A tryptophan in a loop near the C-terminus marked the binding site on the target, an ABM domain-containing protein from Porticoccaceae. The site also included several glutamates and a helical surface.

Target sequence: MIIRLFKAKIHPGKLNSWEEKVEKFSIPWLKEQEGLLEYYPGKPLSDQSRVYSMLSLWESIEVLKKAVGEDWEQVVLLEDEASLVEEASVEHFEFFGAPPAWLDSEA

Starting antibody Fv: VH: EVQLVESGGGLVQPGGSLRLSCAASGFTISRYNMDWVRQAPGKGLEWVADVDRRSGRAIYNQRFKGRFTLSVDRSKNTLYLQMNSLRAEDTAVYYCARHKGLSELHAYWGQGTLVTVSS VL: DIQMTQSPSSLSASVGDRVTITCKASQDIYYILAWYQQKPGKAPKLLIYSASRLETGVPSRFSGSGSGTDFTLTISSLQPEDFATYYCQQYDNYPLTFGQGTKVEIK

Modelled complex:
Amino acid sequence: MIIRLFKAKIHPGKLNSWEEKVEKFSIPWLKEQEGLLEYYPGKPLSDQSRVYSMLSLWESIEVLKKAVGEDWEQVVLLEDEASLVEEASVEHFEFFGAPPAWLDSEA
Amino acid sequence: EVQLVESGGGLVQPGGSLRLSCAASGFTISRYNMDWVRQAPGKGLEWVADVDRRSGRAIYNQRFKGRFTLSVDRSKNTLYLQMNSLRAEDTAVYYCARHKGLSELHAYWGQGTLVTVSS
Amino acid sequence: DIQMTQSPSSLSASVGDRVTITCKASQDIYYILAWYQQKPGKAPKLLIYSASRLETGVPSRFSGSGSGTDFTLTISSLQPEDFATYYCQQYDNYPLTFGQGTKVEIK
């Protein structure tokens, strides 16, 4: 299982637009991806940072490639996101722990 | 390959009960949201209920709340629909479906099972 | 509840015709709309999701367009296997709701 941590720093004055974009476009798109196991959208605890996150859990690198393409290690922005985003990054990790019981069901 | 096979349909009198089963293969049922959709003869599609994969809790179409109960047996990789107090208008083909990813989109469907409620 | 209204309820067409089916939502559902094909005695089959994205294995003669409240399914050149009933579905809000269907018949 693969953890994907996306972060985006949003231009001053664009936070509400970004939150609406995430709720109405980014999350629906993400939810449609085969092999997505979990997603956790984050917003900054204070407006000073202006950094939003999306933490997601994927079955494998192969399913992640199907979702975001062969350049999966690079940032992927949806249509019209570039005008809202000052900078973005993505990092990947191997899941290192005991999975929740509902993920570890017999197959 | 994802496969869904419904069973348990049949003829039942008004006020009766049936339990429908949906046996899943090719995926682990606890990793996906699943639902039931029905279609009365010659009519359109109607969403009945779905189950949240994490909690196992159901969300019902309000029309069926209190009469229908959705449940999952993870050890058998099977989704159930318990239907009580059946009425003639409940006559339909009942489909089991699995969502696409974590969305509410019905990507995989079973063949359906016919429930006939008549006296 | 979000009501989905399809037009027309039925149509007759010949092989090779361009066919257009419309679907109107009673409120803004953005692009969170699917199209299904159903043949007699068979389960529905997903054709289009996110208003315009083709499901894997669906022929390219099928296309979807629209956003907000007005959506269109187009079959660019009707084939013998395309005679079926087509349903739109919104999946933005519970309860999930379908259009009443459009029956496409051979002329």

All structures and outcomes here were computed, and none was measured. Binder residues carry HC (heavy chain) or LC (light chain) and are numbered sequentially along each chain; unprefixed residues belong to the target. Each mutant was built on and compared with the baseline, the best design so far.

## Mutant 1

The replacements were R to S at HC positions 31 and 54, and G to S at HC position 101. HC R31 had contacted E59 and L103, HC R54 had contacted E38 and W102, and HC G101 had grazed K31 through E34. The target was predicted to find this mutant a far looser partner. No reliable pose emerged. Lost salt bridges or crowding at the glycine could have been responsible.

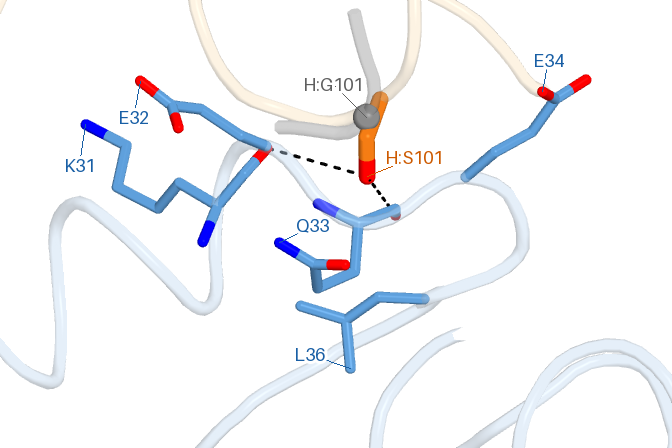
G to S at HC position 101 beside K31 through E34, with the old residue gray, the new orange and the target blue. Only one of the repeated predictions is pictured each time, with dashes for its possible hydrogen bonds; the description keeps to bonds found in a majority of the models.

## Mutant 2

This mutant combined R to K at HC position 54, S to D at HC position 55 and Y to L at LC position 31. The arginine had engaged E38 and W102, the serine nothing consistently, and the tyrosine F25. By the model's reckoning, it bound more strongly, and it became the baseline.

HC K54 kept the E38 salt bridge and W102 packing, while HC D55 found no regular partner. LC L31 rested against F25 without the tyrosine's backbone hydrogen bond, and HC R31 lost its bond to L103. These contacts did not explain the gain.

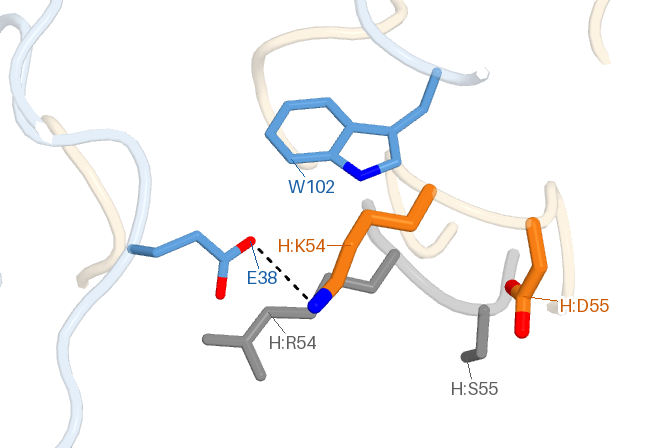
R to K at HC position 54 and S to D at HC position 55, with E38 and W102.

## Mutant 3

K to L at HC position 100 accompanied S to N at HC position 103 and R to K at LC position 53. HC K100 had skimmed K31, E32 and E34, HC S103 had hydrogen-bonded to the K31 and E32 backbone, and LC R53 had paired with E32. The computed verdict for binding was severe impairment. Without a dependable pose, the cause remained unclear.

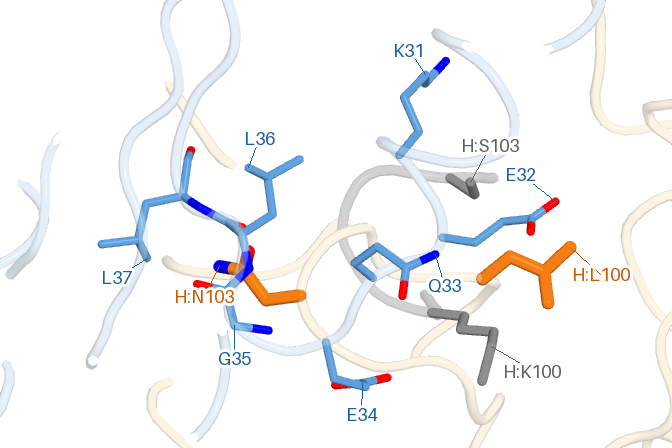
K to L at HC position 100 and S to N at HC position 103, overlaid on the baseline pose near K31 through L37.

## Mutant 4

The sole replacement was S to Y at HC position 103, where serine had nestled against K31 and E32. Predicted affinity was badly compromised. No trustworthy pose resulted, but the ring was probably too bulky for such a close backbone approach.

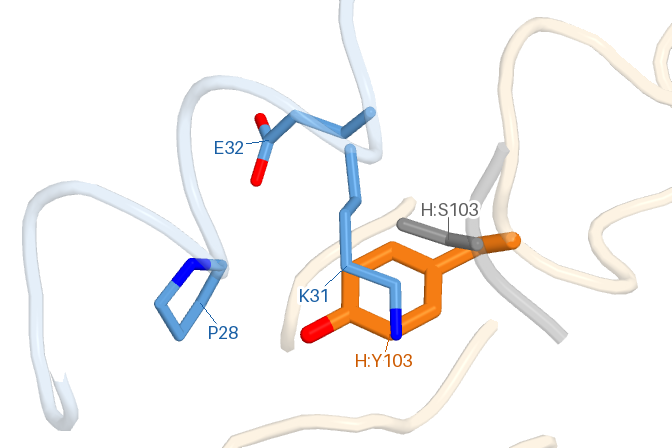
S to Y at HC position 103, with P28, K31 and E32.

## Mutant 5

K to D at HC position 100 was paired with L to I at HC position 102. The lysine had brushed K31, E32 and E34; the leucine had lain against K31, L36 and Y39. Modelled recognition of the target was far poorer, and the pose was uncertain. Aspartate may have repelled the glutamates, or the beta-branched isoleucine may have fitted badly.

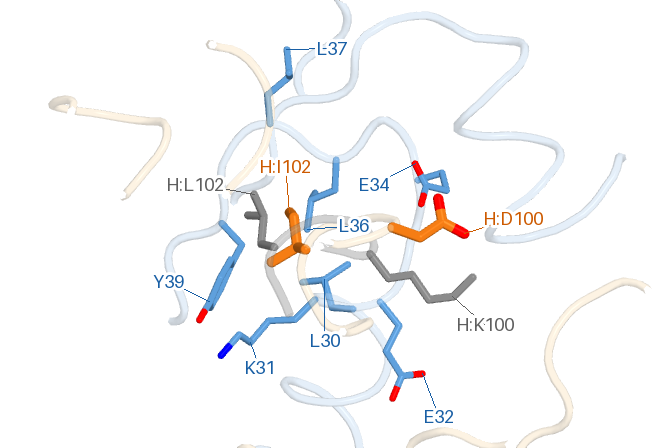
K to D at HC position 100 and L to I at HC position 102, overlaid on the baseline pose near K31, E34, L36 and Y39.

## Mutant 6

I to Q at LC position 32 altered a residue lying against P28. The target was expected to find this mutant a tighter partner, and it became the baseline. Glutamine kept the P28 contact, while LC S50 lost its hydrogen bond to E32. A polar group perhaps suited the surroundings, though the contacts offered no clear explanation.

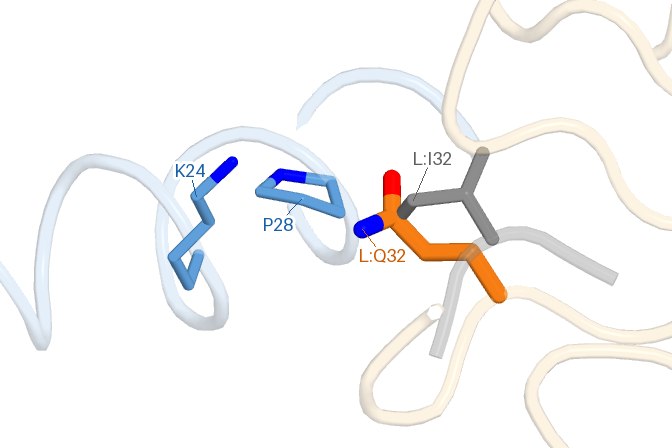
I to Q at LC position 32, with K24 and P28.

## Mutant 7

K to S at HC position 54 changed the lysine that engaged E38 and W102. By the model's reckoning, this mutant bound far more weakly than the baseline. Serine lost the salt bridge and scarcely reached W102, although HC R31 regained its L103 hydrogen bond. The position apparently needed length and positive charge.

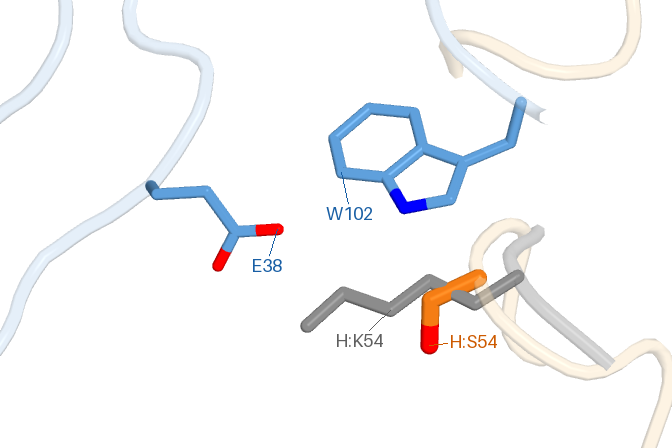
K to S at HC position 54, with E38 and W102.

## Mutant 8

The replacements were R to K at HC position 98, S to Y at HC position 103 and L to T at LC position 31. The arginine had paired with E34, the serine had met K31 and E32, and the leucine F25. The predicted verdict was a large impairment of binding.

HC K98 kept the salt bridge and HC Y103 reached the P28 backbone, but the binder shifted. Despite new hydrogen bonds elsewhere, HC E104 lost K31, and LC positions 30 to 32 lost their hold on K24, F25 and P28. Given mutant 4, the tyrosine probably contributed.

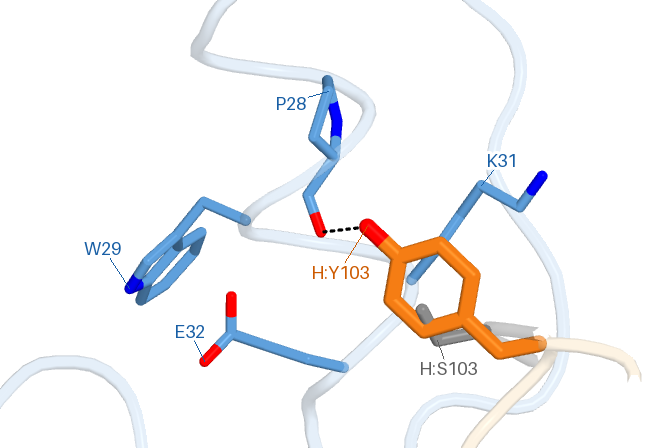
S to Y at HC position 103, with P28, W29, K31 and E32.

## Mutant 9

This mutant carried K to H at HC position 100, L to N at HC position 102 and Y to W at LC position 30. The lysine had made only glancing contacts, the leucine had met K31, L36 and Y39, and the tyrosine K24 and F25. Computed affinity was severely compromised, and no pose could be trusted. Polar asparagine facing a hydrophobic patch was one possible cause.

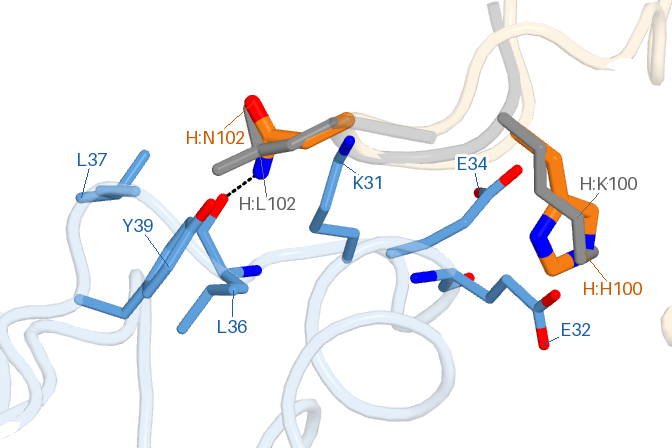
K to H at HC position 100 and L to N at HC position 102, with K31, E34, L36 and Y39.

## Mutant 10

K to R at HC position 54, L to Y at LC position 31 and Q to I at LC position 32 restored starting residues. The lysine had contacted E38 and W102, the leucine F25, and the glutamine P28. Predicted recognition was poorer. Those contacts persisted, and hydrogen bonds to F25 and E32 returned, so the contacts left the decline unexplained, although it agreed with mutants 2 and 6.

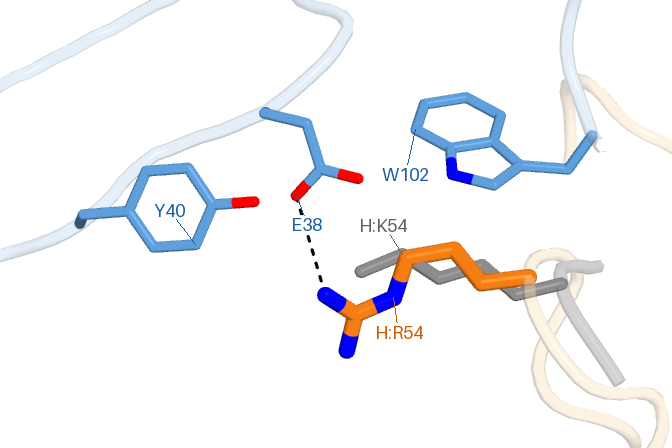
K to R at HC position 54, with E38, Y40 and W102.

## Mutant 11

I to L at HC position 29 accompanied D to Y at LC position 92. The isoleucine had lacked a consistent target contact, and the aspartate had grazed K24. The target was predicted to find this mutant a tighter partner, and both replacements entered the baseline. LC Y92 hydrogen-bonded to K24. HC L29 still had no partner, but neighbouring HC T28 now met D104. Either replacement could have helped.

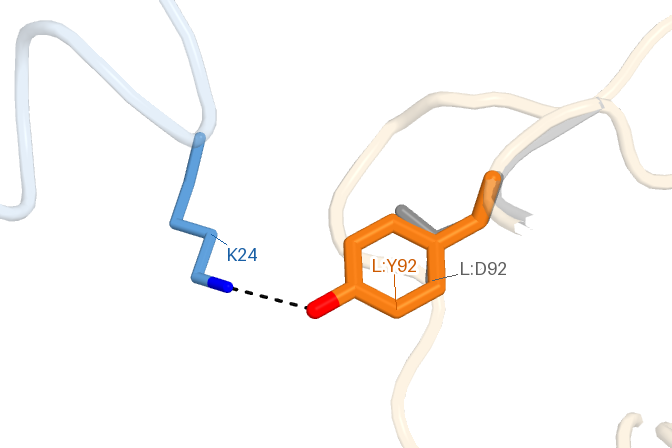
D to Y at LC position 92, with K24.

## Mutant 12

The LC received Y to I at position 30, Q to F at position 32 and R to Y at position 53. The tyrosine had covered K24 and F25, the glutamine had met P28, and the arginine had skimmed W29 and E32. The model rated this a far weaker binder. LC F32 retained P28, but LC I30 only grazed K24, and LC Y53 only W29. LC Y92 lost its K24 bond, and HC T28 left D104. Reduced packing against the helix plausibly contributed.

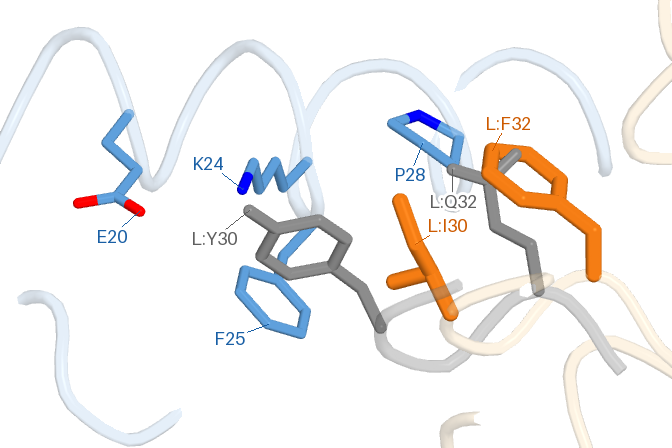
Y to I at LC position 30 and Q to F at LC position 32, with K24, F25 and P28.

## Mutant 13

S to K at LC position 50 changed a residue just within reach of E32. The computed verdict for binding was severe impairment. Lysine formed a salt bridge with E32, and HC G101 and HC S103 gained hydrogen bonds, but HC L105 left E32 and HC S30 lost its W102 bond. The long side chain may have disturbed an already crowded region.

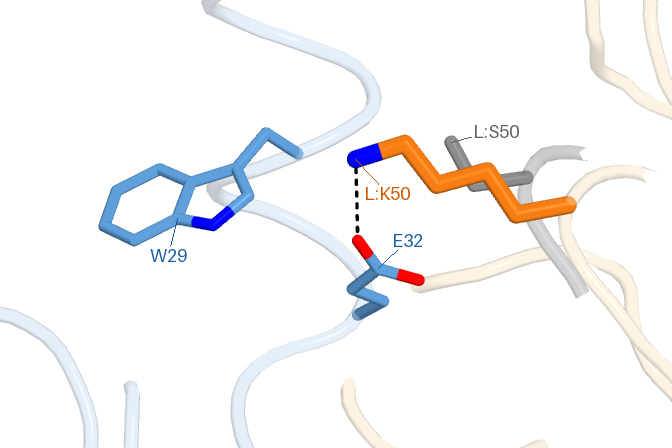
S to K at LC position 50, with W29 and E32.

## Mutant 14

R to I at HC position 53 came with L to G at HC position 102. The arginine had engaged L37, E38 and W102, and the leucine K31, L36 and Y39. Predicted affinity was heavily compromised. Isoleucine made no lasting contact, glycine kept only the backbone bond to K31, and HC K54 lost its E38 salt bridge. Either replacement might have accounted for the decline.

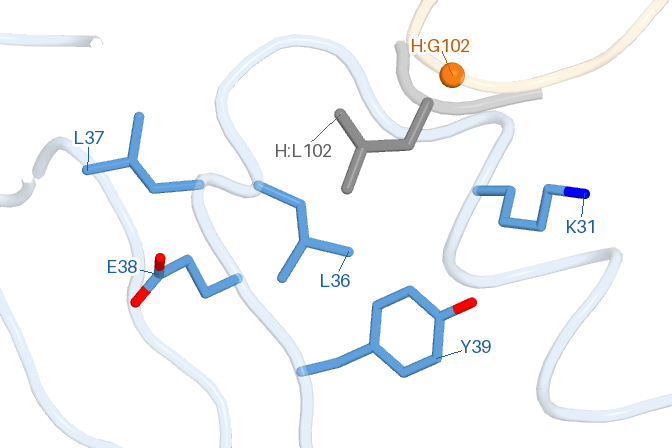
L to G at HC position 102, with K31, L36 and Y39.

## Mutant 15

The replacements were G to H at HC position 101 and Y to Q at LC position 30. Glycine had brushed K31, Q33 and E34; tyrosine had covered K24 and F25. Modelled recognition was far poorer. Histidine pressed against E32 through E34, while HC R98 lost its salt bridge and HC S103 and HC L105 lost their E32 packing. Glutamine retained only K24. Crowding and the lost F25 contact were both plausible causes.

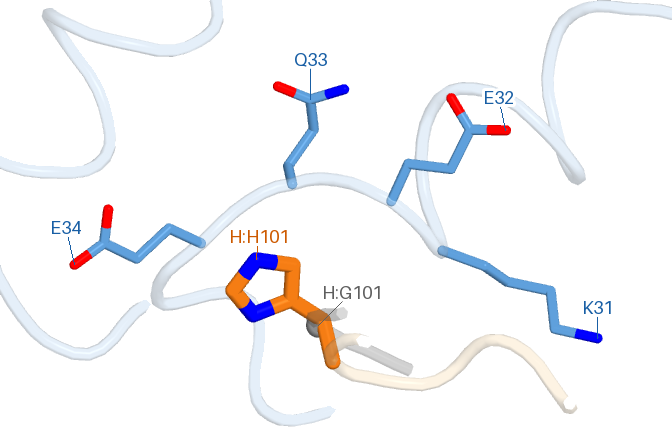
G to H at HC position 101, with K31 through E34.

## Mutant 16

S to K at HC position 30 changed a residue hydrogen-bonded to the W102 backbone. The target was expected to find this an essentially unchanged partner, and the baseline stood. Lysine traded that bond for W102 packing and a D104 salt bridge, apparently an even exchange.

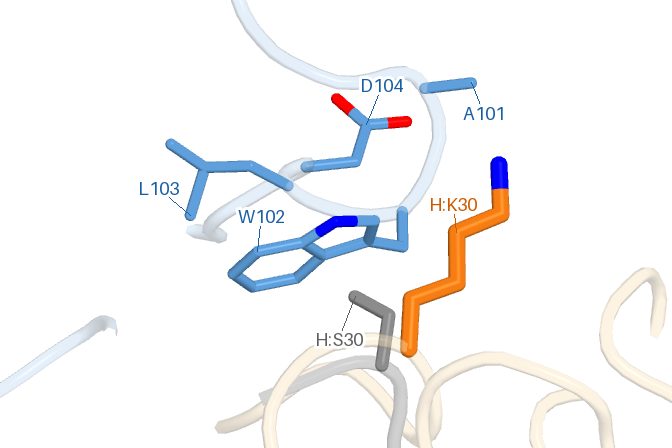
S to K at HC position 30, with W102 and D104.

## What the predictions favoured

Mutant 11 was the best design, predicted to bind far better than the start, with moderate confidence in its interface. It carried HC L29, HC K54, HC D55, LC L31, LC Q32 and LC Y92.

Final sequence: VH: EVQLVESGGGLVQPGGSLRLSCAASGFTLSRYNMDWVRQAPGKGLEWVADVDRKDGRAIYNQRFKGRFTLSVDRSKNTLYLQMNSLRAEDTAVYYCARHKGLSELHAYWGQGTLVTVSS VL: DIQMTQSPSSLSASVGDRVTITCKASQDIYLQLAWYQQKPGKAPKLLIYSASRLETGVPSRFSGSGSGTDFTLTISSLQPEDFATYYCQQYYNYPLTFGQGTKVEIK

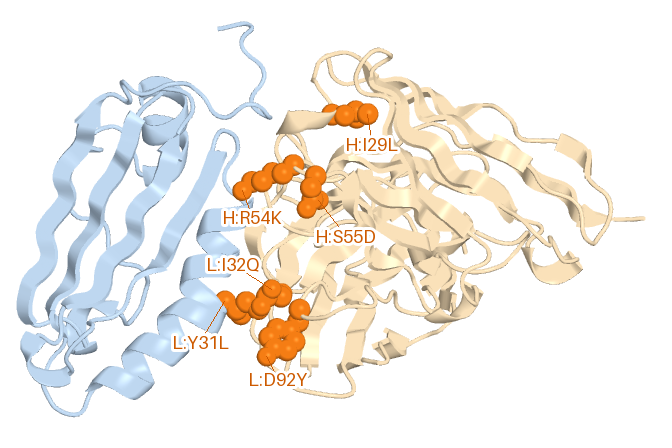
The final complex, with the target pale blue, the binder pale orange and side chains differing from the start as orange spheres.

The predictions favoured long, positive side chains facing the glutamates: HC R31 at E59, HC R98 at E34, and HC R53 and HC K54 at E38 beside W102. Of these, only HC position 54 was tested alone. Near K31, they favoured a small residue at HC position 103 and, judging from combined replacements, lysine, glycine and leucine at HC positions 100 to 102. Along the helix, the preferred set was LC Y30 and LC L31 against F25, LC Q32 against P28, and LC Y92 bonded to K24.

The models argued against shortening HC K54, adding bulk at HC position 103 and, less directly, giving up the hydrophobic packing of HC L102. They also disfavoured lysine at LC position 50 despite its salt bridge, suggesting that this target rewarded complementary charge only where the surrounding fit was preserved.